# Side-chain swaps in a minibinder against an Sce7726 family protein

The starting design is a helical minibinder of 94 residues with no reliably predicted placement on its target, an Sce7726 family protein from Actinomycetes. Every structure here is computed, and every binding outcome is inferred from those structures rather than measured.

Target sequence: MRMRDIDVRQAMRSTLQHRKENESALILDEFDLCGEVRVDIAVLNGHLCGYELKSASDNLKRLPKQVRYYSAVLDYCNLVVAENHLDEALNMIHDFWGVYIARQTSNGRTFIRKLRNPKSNKSNIDPHALVQLLWRDETIDILTHYGFDRGVRSKTRTTCWDRMVDSFSLPQLRKLVHTQLKTRTNWRCDNLSLSNPDTTPEIEGHTLTCD

Starting design: MSEKSRRIAREVEELVDQFFEDEDGLLAKQAIYAYPVSEEVKELGKEVFREAKKKGSREVLRILFYMNFFADEPLSEEELRELYEKAKEELRSQ

A model of the two together, with the target as the first chain:
Amino acid sequence: MRMRDIDVRQAMRSTLQHRKENESALILDEFDLCGEVRVDIAVLNGHLCGYELKSASDNLKRLPKQVRYYSAVLDYCNLVVAENHLDEALNMIHDFWGVYIARQTSNGRTFIRKLRNPKSNKSNIDPHALVQLLWRDETIDILTHYGFDRGVRSKTRTTCWDRMVDSFSLPQLRKLVHTQLKTRTNWRCDNLSLSNPDTTPEIEGHTLTCD
Amino acid sequence: MSEKSRRIAREVEELVDQFFEDEDGLLAKQAIYAYPVSEEVKELGKEVFREAKKKGSREVLRILFYMNFFADEPLSEEELRELYEKAKEELRSQ
């Protein structure tokens, strides 16, 4: 039986949830990058980290585009790849990407082995890609707080994003974006984890998955 | 010993080697947190893997990795509890 996407996801997610550096981290599934790709597992633990999962049943056709967008936005990029795809996938990613091998025991049980740690990508991030993680309203709130909001309330989100890039250095942008993401409400996983009738507006903090 | 059993034994030894080389405790986490079990069983697993590493007990680790990764059926919570309790007793005698 071939290794499935869920097998790789479960193995990787269970380890990420229980690392010391992730004790209070935000862990997100299917995190959107620029409307172009989705990060299989994103972790925000003071750094924005992404994990692309390639099970034995996957193909690598989307990987070049995923590598481009991950590398433009994330502080640390990681590939979690089934053994049958390892050699090909290694030729398609940058040397600063971390690599995990997903292997299957002879009984079909999936486990993850780390091949190499990622190196920091923080200085190579494209600020125009990074700011697209923000919603328009979040962008305007940040600009207003720092006094750079002149004329933006009637403008498109693209113009608001451009103002962010013009107003802040890359290190400042990273911190602003990451802080906003940690405080953002209405994540997809919030709807699955809450059972109480909560009519509070979308100002509540983020919710991590509990599995 | 069959060819299958010899292959499994080699795979188990590879997991034990990876466990001692892995500063992040990746294999232990995968064993402890792979399936939903009570917090009590999770704490037992943490204790057992920590003690096995401290004592360098390859024998206990072979049993833990065999049962967690090579059993014909996924272990139930009660089977995991029993596995960890037996491992804990073995470690105490070492």

Each mutant carries swaps in the binder and is compared with the parent sequence, meaning the best design up to that point.

## 1. Q30S+A34Q

Q30S+A34Q underperforms in silico. It shortens Gln30 in the binder's second helix and enlarges Ala34 in the following loop. Neither design has a dependable placement, so contacts cannot explain the result.

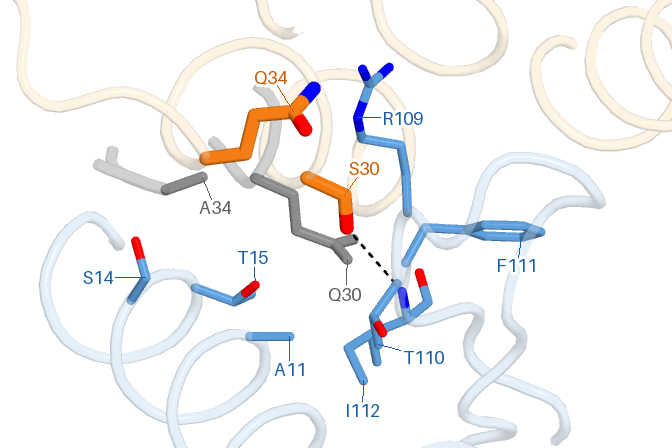
Q30S+A34Q with target Thr15, Arg109, Phe111 and Ile112, showing old side chains in gray, new ones in orange and target residues in blue. Here and below, any dashes link polar atoms that lie close in one sampled model; a bond that most other predictions lack is treated as absent in the text.

## 2. E11F+L27V

Predicted affinity decreases with E11F+L27V. An aromatic ring replaces an acid in binder helix 1 and a leucine in helix 2 shrinks, but the binding mode stays unresolved.

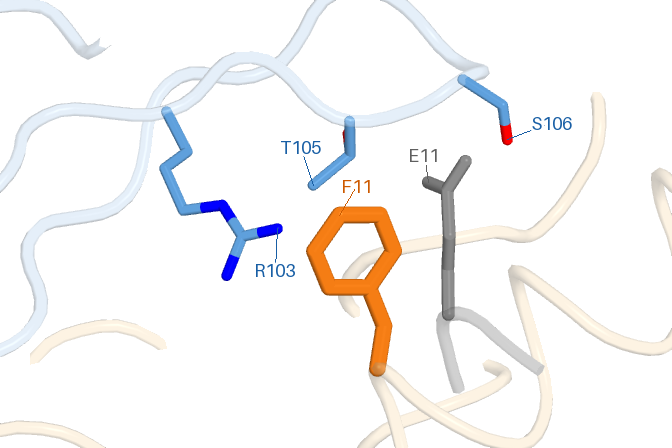
E11F with target Arg103, Thr105 and Ser106.

## 3. E14R+L27M

The predicted effect of E14R+L27M is negative. Reversing a charge in helix 1 while placing a flexible methionine in helix 2 yields no trustworthy interface.

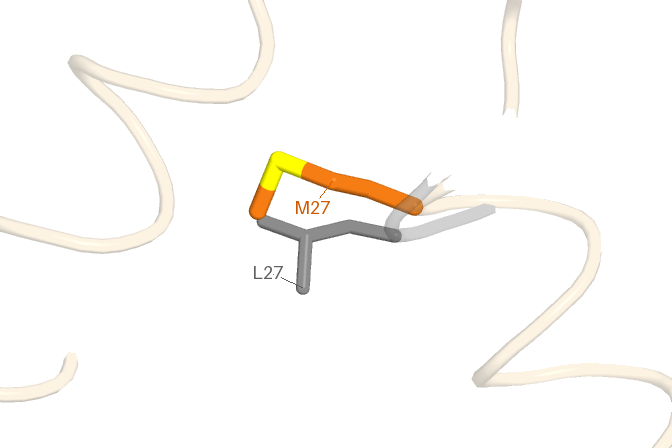
L27M, with the old binder overlaid on the new pose and no target residue near enough to draw.

## 4. E11M+E14L

For E11M+E14L, predicted binding is reduced. Two glutamates of helix 1 become hydrophobic, and this added nonpolar surface does not settle the binder on a site.

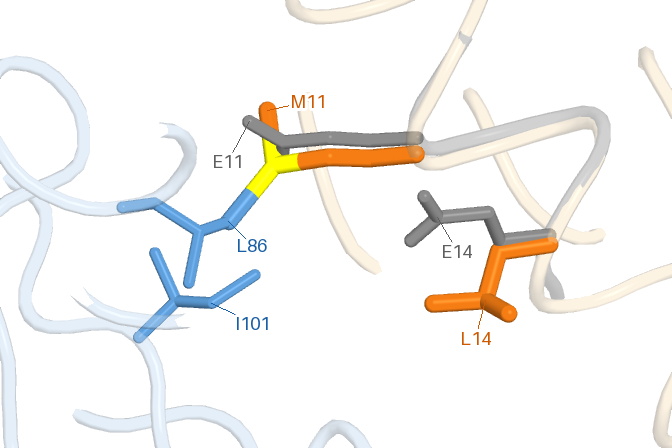
E11M+E14L with target Leu86 and Ile101, the old binder overlaid on the new pose.

## 5. E14N+Y33F

E14N+Y33F has lower predicted affinity. Helix 1 loses a charge and helix 2 a hydroxyl, with the placement still uncertain. The starting design remains the parent sequence.

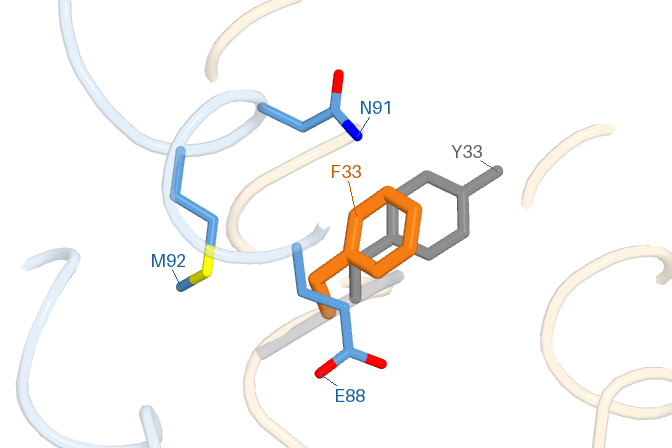
Y33F with target Glu88, Asn91 and Met92, the old binder overlaid on the new pose.

## 6. L26D

L26D outperforms the parent sequence in silico and is carried forward. The previously unplaced binder now adopts a defined position, in which Asp26 of helix 2 rests against target Thr15 and forms a salt bridge with target Arg19. Leucine cannot pair with a charge, so the carboxylate plausibly helps select one orientation.

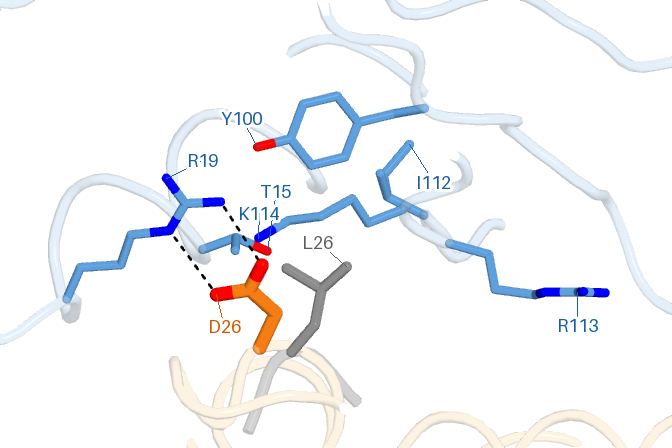
L26D with target residues including Thr15, Arg19 and Lys114.

## 7. F69H+F70Q

With F69H+F70Q, predicted affinity decreases. In binder helix 4, Phe69 lies against target Arg109 and Phe111, and its backbone hydrogen-bonds to target Thr105 and Asn107. His69 keeps only the Asn107 bond. Binder Gln70 touches Thr105 as Phe70 does, but loses its own backbone bond to Asn107.

New contacts from binder Glu11 to target Ser106 and from binder Leu27 to Phe111 apparently do not make up for the lost aromatic packing and backbone bonds.

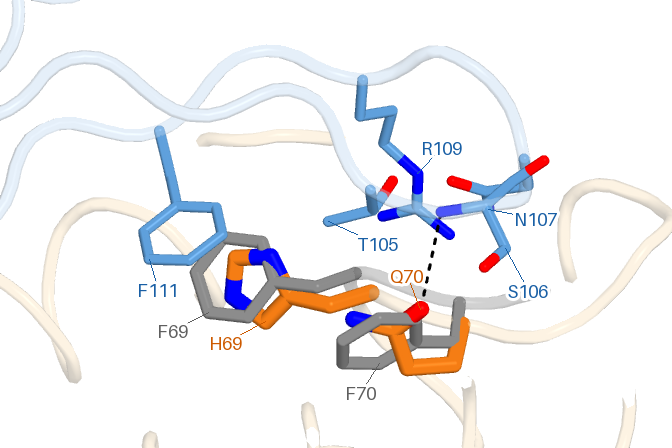
F69H+F70Q with target Thr105, Asn107, Arg109 and Phe111.

## 8. K29I

Predicted affinity increases greatly with K29I, which joins the parent sequence. Lys29 in binder helix 2 contacts target His18 and Arg19, and Ile29 retains both while adding target Thr15. The branched hydrocarbon probably fits this surface more closely, and it also removes a positive charge beside Arg19.

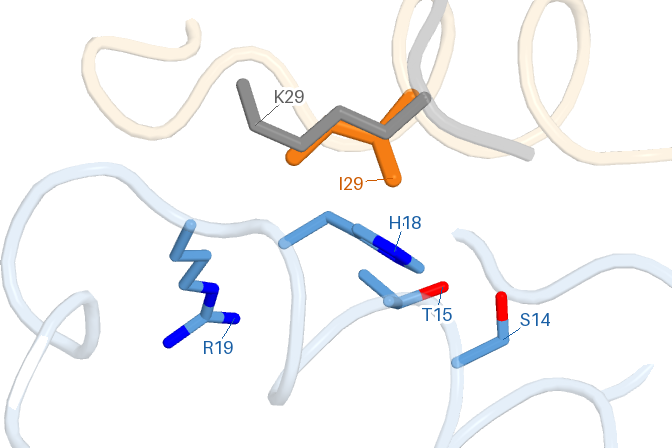
K29I with target Ser14, Thr15, His18 and Arg19.

## 9. E14Y+D22R

E14Y+D22R underperforms by a wide margin in silico. Binder Glu14 in helix 1 and Asp22 in the next loop form salt bridges with target Arg113 and Lys114, respectively. Tyr14 merely leans on Arg113, and Arg22 hydrogen-bonds to the Lys114 backbone.

The binder also shifts: its Tyr35 meets target Arg109, while its Asp24 loses a salt bridge with target Arg19. Poorer charge complementarity with this basic surface is the likely cause.

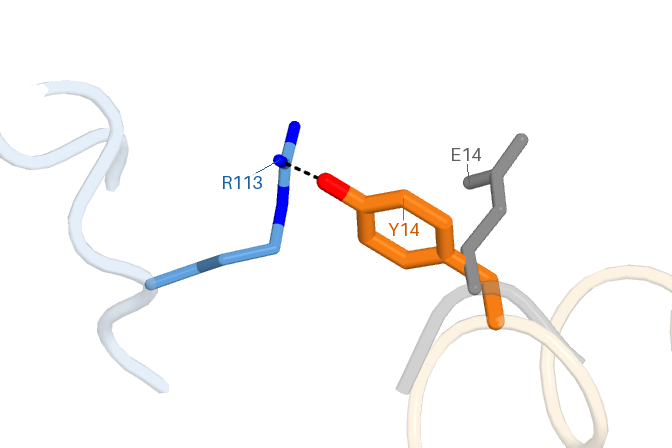
E14Y with target Arg113.

## 10. E14Y+Q30L

Predicted binding is reduced for E14Y+Q30L. Binder Tyr14 trades the Arg113 salt bridge for hydrogen bonds to target Arg103 and Arg113 and packing against target Arg103 and Phe111.

Binder Gln30 contacts target Phe111 and Ile112, bonding through its side chain to the Ile112 backbone and through its backbone to target Arg109. Leu30 touches target Ala11, Thr15 and Phe111 but makes neither bond. Either swap could account for the loss.

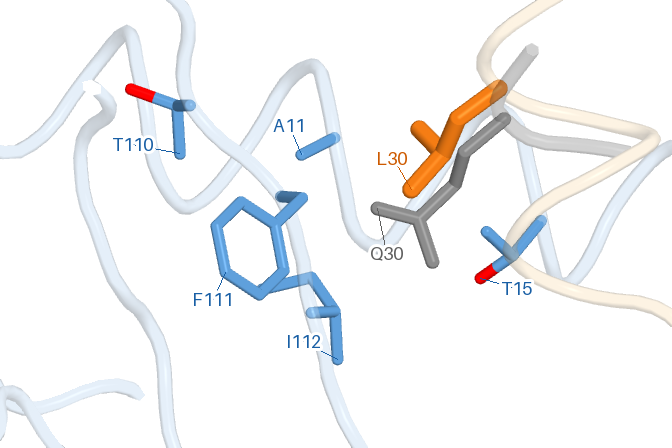
Q30L with target Ala11, Thr15, Phe111 and Ile112.

## 11. Q30I+F70L

The predicted effect of Q30I+F70L is strongly negative. Binder Ile30 stays against target Phe111 and Ile112 but lacks the hydrogen bonds of Gln30, and neighboring Ile29 loses contact with target Thr15 and Arg19. Binder Leu70 rests on target Thr105, whereas Phe70 only grazes target Ser106. The disruption along helix 2 points toward Q30I, although that swap is not isolated.

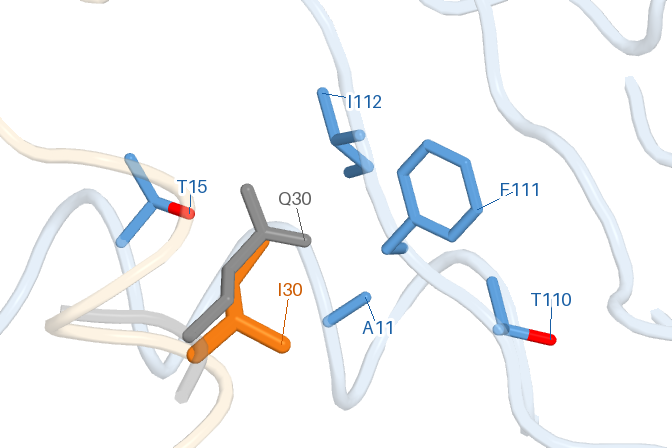
Q30I with target Thr15, Phe111 and Ile112.

## 12. D26Q+A31E

Predicted affinity is far lower for D26Q+A31E, and the binder no longer has a reliable placement. Gln26 removes the charge that pairs with target Arg19, while Glu31 puts a larger, acidic group where binder Ala31 just brushes target Arg109. The result fits an anchoring role for Asp26, though Glu31 may contribute.

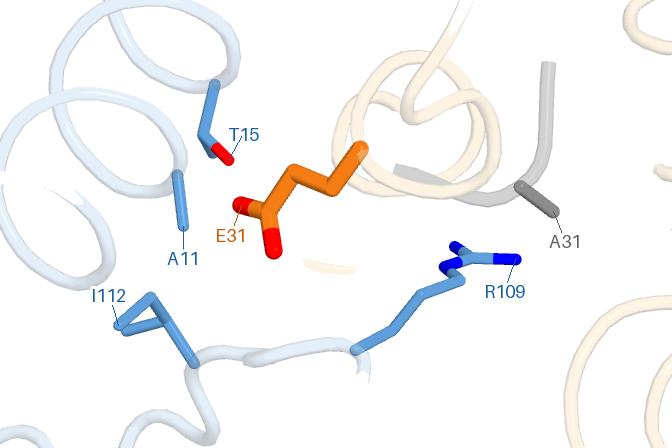
A31E with target Ala11, Thr15, Arg109 and Ile112, the mutant overlaid on the earlier design's pose.

## 13. Q18Y+N68F

Q18Y+N68F improves predicted binding, and both swaps are kept. In binder helix 1, Tyr18 preserves the contact of Gln18 with target Arg113 and adds a hydrogen bond to the backbone of target Lys114. In helix 4, Phe68 makes the same backbone bond to target Arg109 as Asn68, while binder Gln30 and Phe69 lose their Arg109 contacts. Tyrosine's longer reach is a plausible explanation, but the two swaps are only tested together.

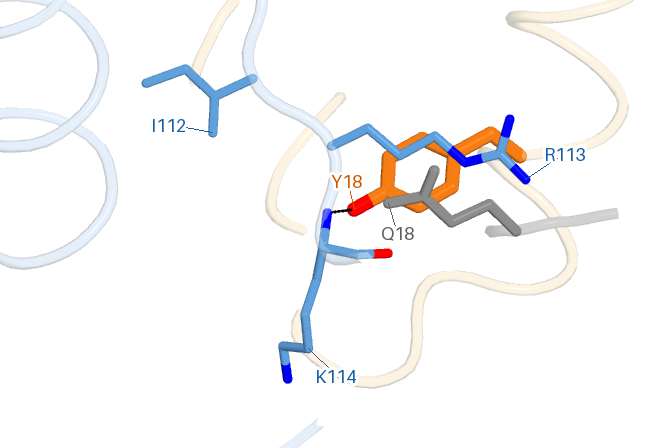
Q18Y with target Ile112, Arg113 and Lys114.

## 14. I29Y

I29Y lowers predicted affinity. Binder Ile29 spans target His18 and Arg19, whereas Tyr29 meets only His18. Despite a new hydrogen bond from binder Gln30 to target Thr15, the large flat ring seems to suit this spot less well than a compact aliphatic group.

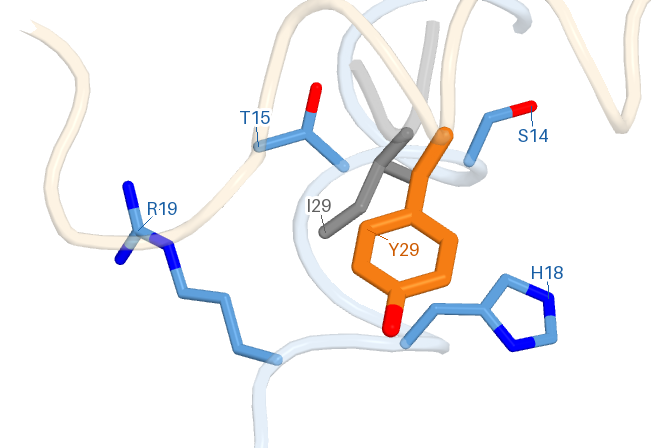
I29Y with target Ser14, Thr15, His18 and Arg19.

## 15. L27A+F70L

The predicted effect of L27A+F70L is positive, making this mutant the parent sequence. Binder Leu27 makes only marginal contact with target Phe111, but Ala27 sits against the ring, and binder Tyr18 now reaches it too. Binder Leu70 keeps the contact with target Thr105 and the backbone bond to target Asn107.

The smaller alanine may let the binder close around Phe111, although neither swap is isolated. The presence of F70L here also suggests that Q30I is the costly swap in mutant 11.

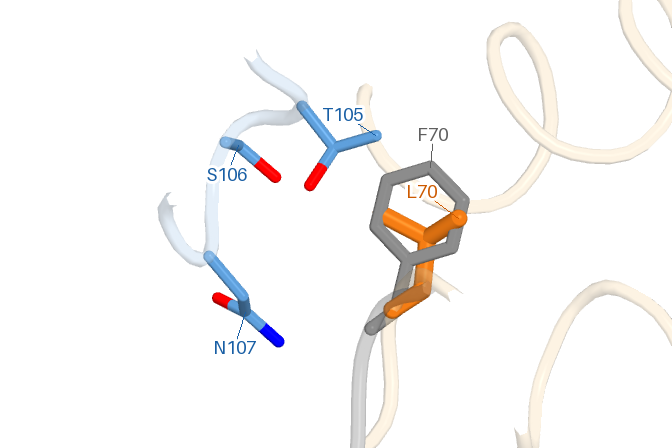
F70L with target Thr105, Ser106 and Asn107.

## 16. D24W+A27V

D24W+A27V underperforms in silico. In the binder loop, Trp24 lies against target Arg19, Glu21 and Lys114 but gives up the salt bridges of Asp24 to Arg19 and Lys114. Val27 has no consistent target contact, and binder Tyr18 and Gln30 also lose target Phe111.

Binder Glu11 gains a contact with target Thr105, and binder Glu14 a salt bridge with target Arg113. These apparently fall short of compensating, perhaps because valine's bulk loosens the fit around Phe111.

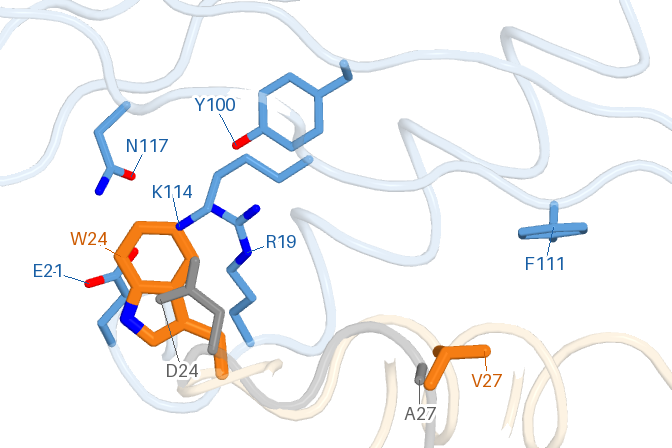
D24W+A27V with target Arg19, Glu21, Phe111 and Lys114.

## 17. D24Y

Predicted binding is essentially unchanged by D24Y, and the parent sequence keeps Asp24. Binder Tyr24 rests against target Arg19 and Glu21, giving up the salt bridges but relieving the close approach of like charges at Glu21. Binder Glu23 now pairs with target Lys114 and hydrogen-bonds to target Asn117, so gains and losses may cancel.

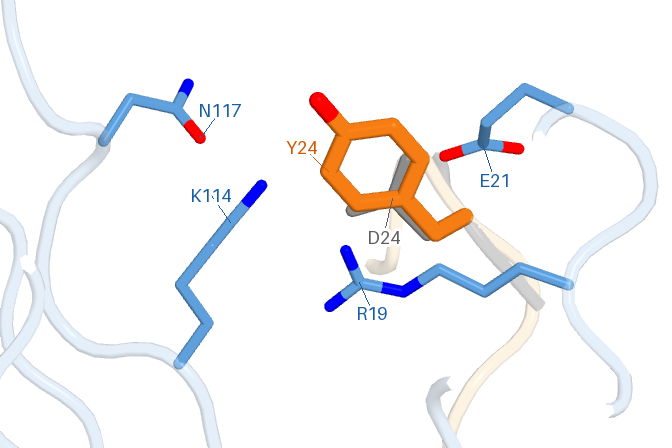
D24Y with target Arg19, Glu21, Lys114 and Asn117.

## Final design and target preferences

The best design is mutant 15, which carries Q18Y+L26D+L27A+K29I+N68F+F70L. It far outperforms the starting design in silico, and its interface is predicted with confidence.

Final design: MSEKSRRIAREVEELVDYFFEDEDGDAAIQAIYAYPVSEEVKELGKEVFREAKKKGSREVLRILFYMFFLADEPLSEEELRELYEKAKEELRSQ

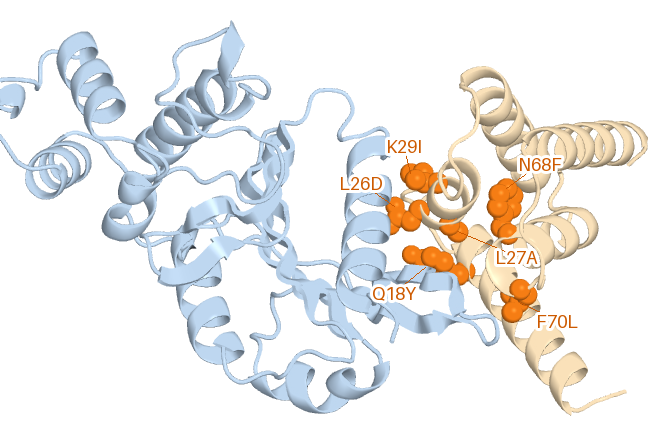
The final complex, with the target in pale blue, the binder in pale orange and side chains that differ from the start as orange spheres.

The predictions favor an interface centered on binder helix 2. An acid at position 26 pairs with target Arg19, and a compact hydrophobic residue at 29 covers target Thr15, His18 and Arg19. Single swaps support both preferences. Binder Tyr33 adds further contact with His18.

Target Phe111 is surrounded by binder Leu15, Tyr18, Ala27, Gln30 and Phe69. Here the evidence comes from paired swaps, which favor a small residue at 27, a tyrosine at 18 and a glutamine at 30 that can each bond to the target backbone, and nonpolar side chains at 69 and 70. Binder Glu11, Leu70 and Asp72 engage the adjoining target segment from Thr105 to Asn107.

The predictions disfavor tyrosine or lysine at binder position 29, as well as mutants that neutralize Asp26, make position 30 aliphatic, make 69 and 70 polar, or strip the acids facing target Arg113 and Lys114. Binder position 24 is more permissive, accepting aspartate or tyrosine with similar predicted binding.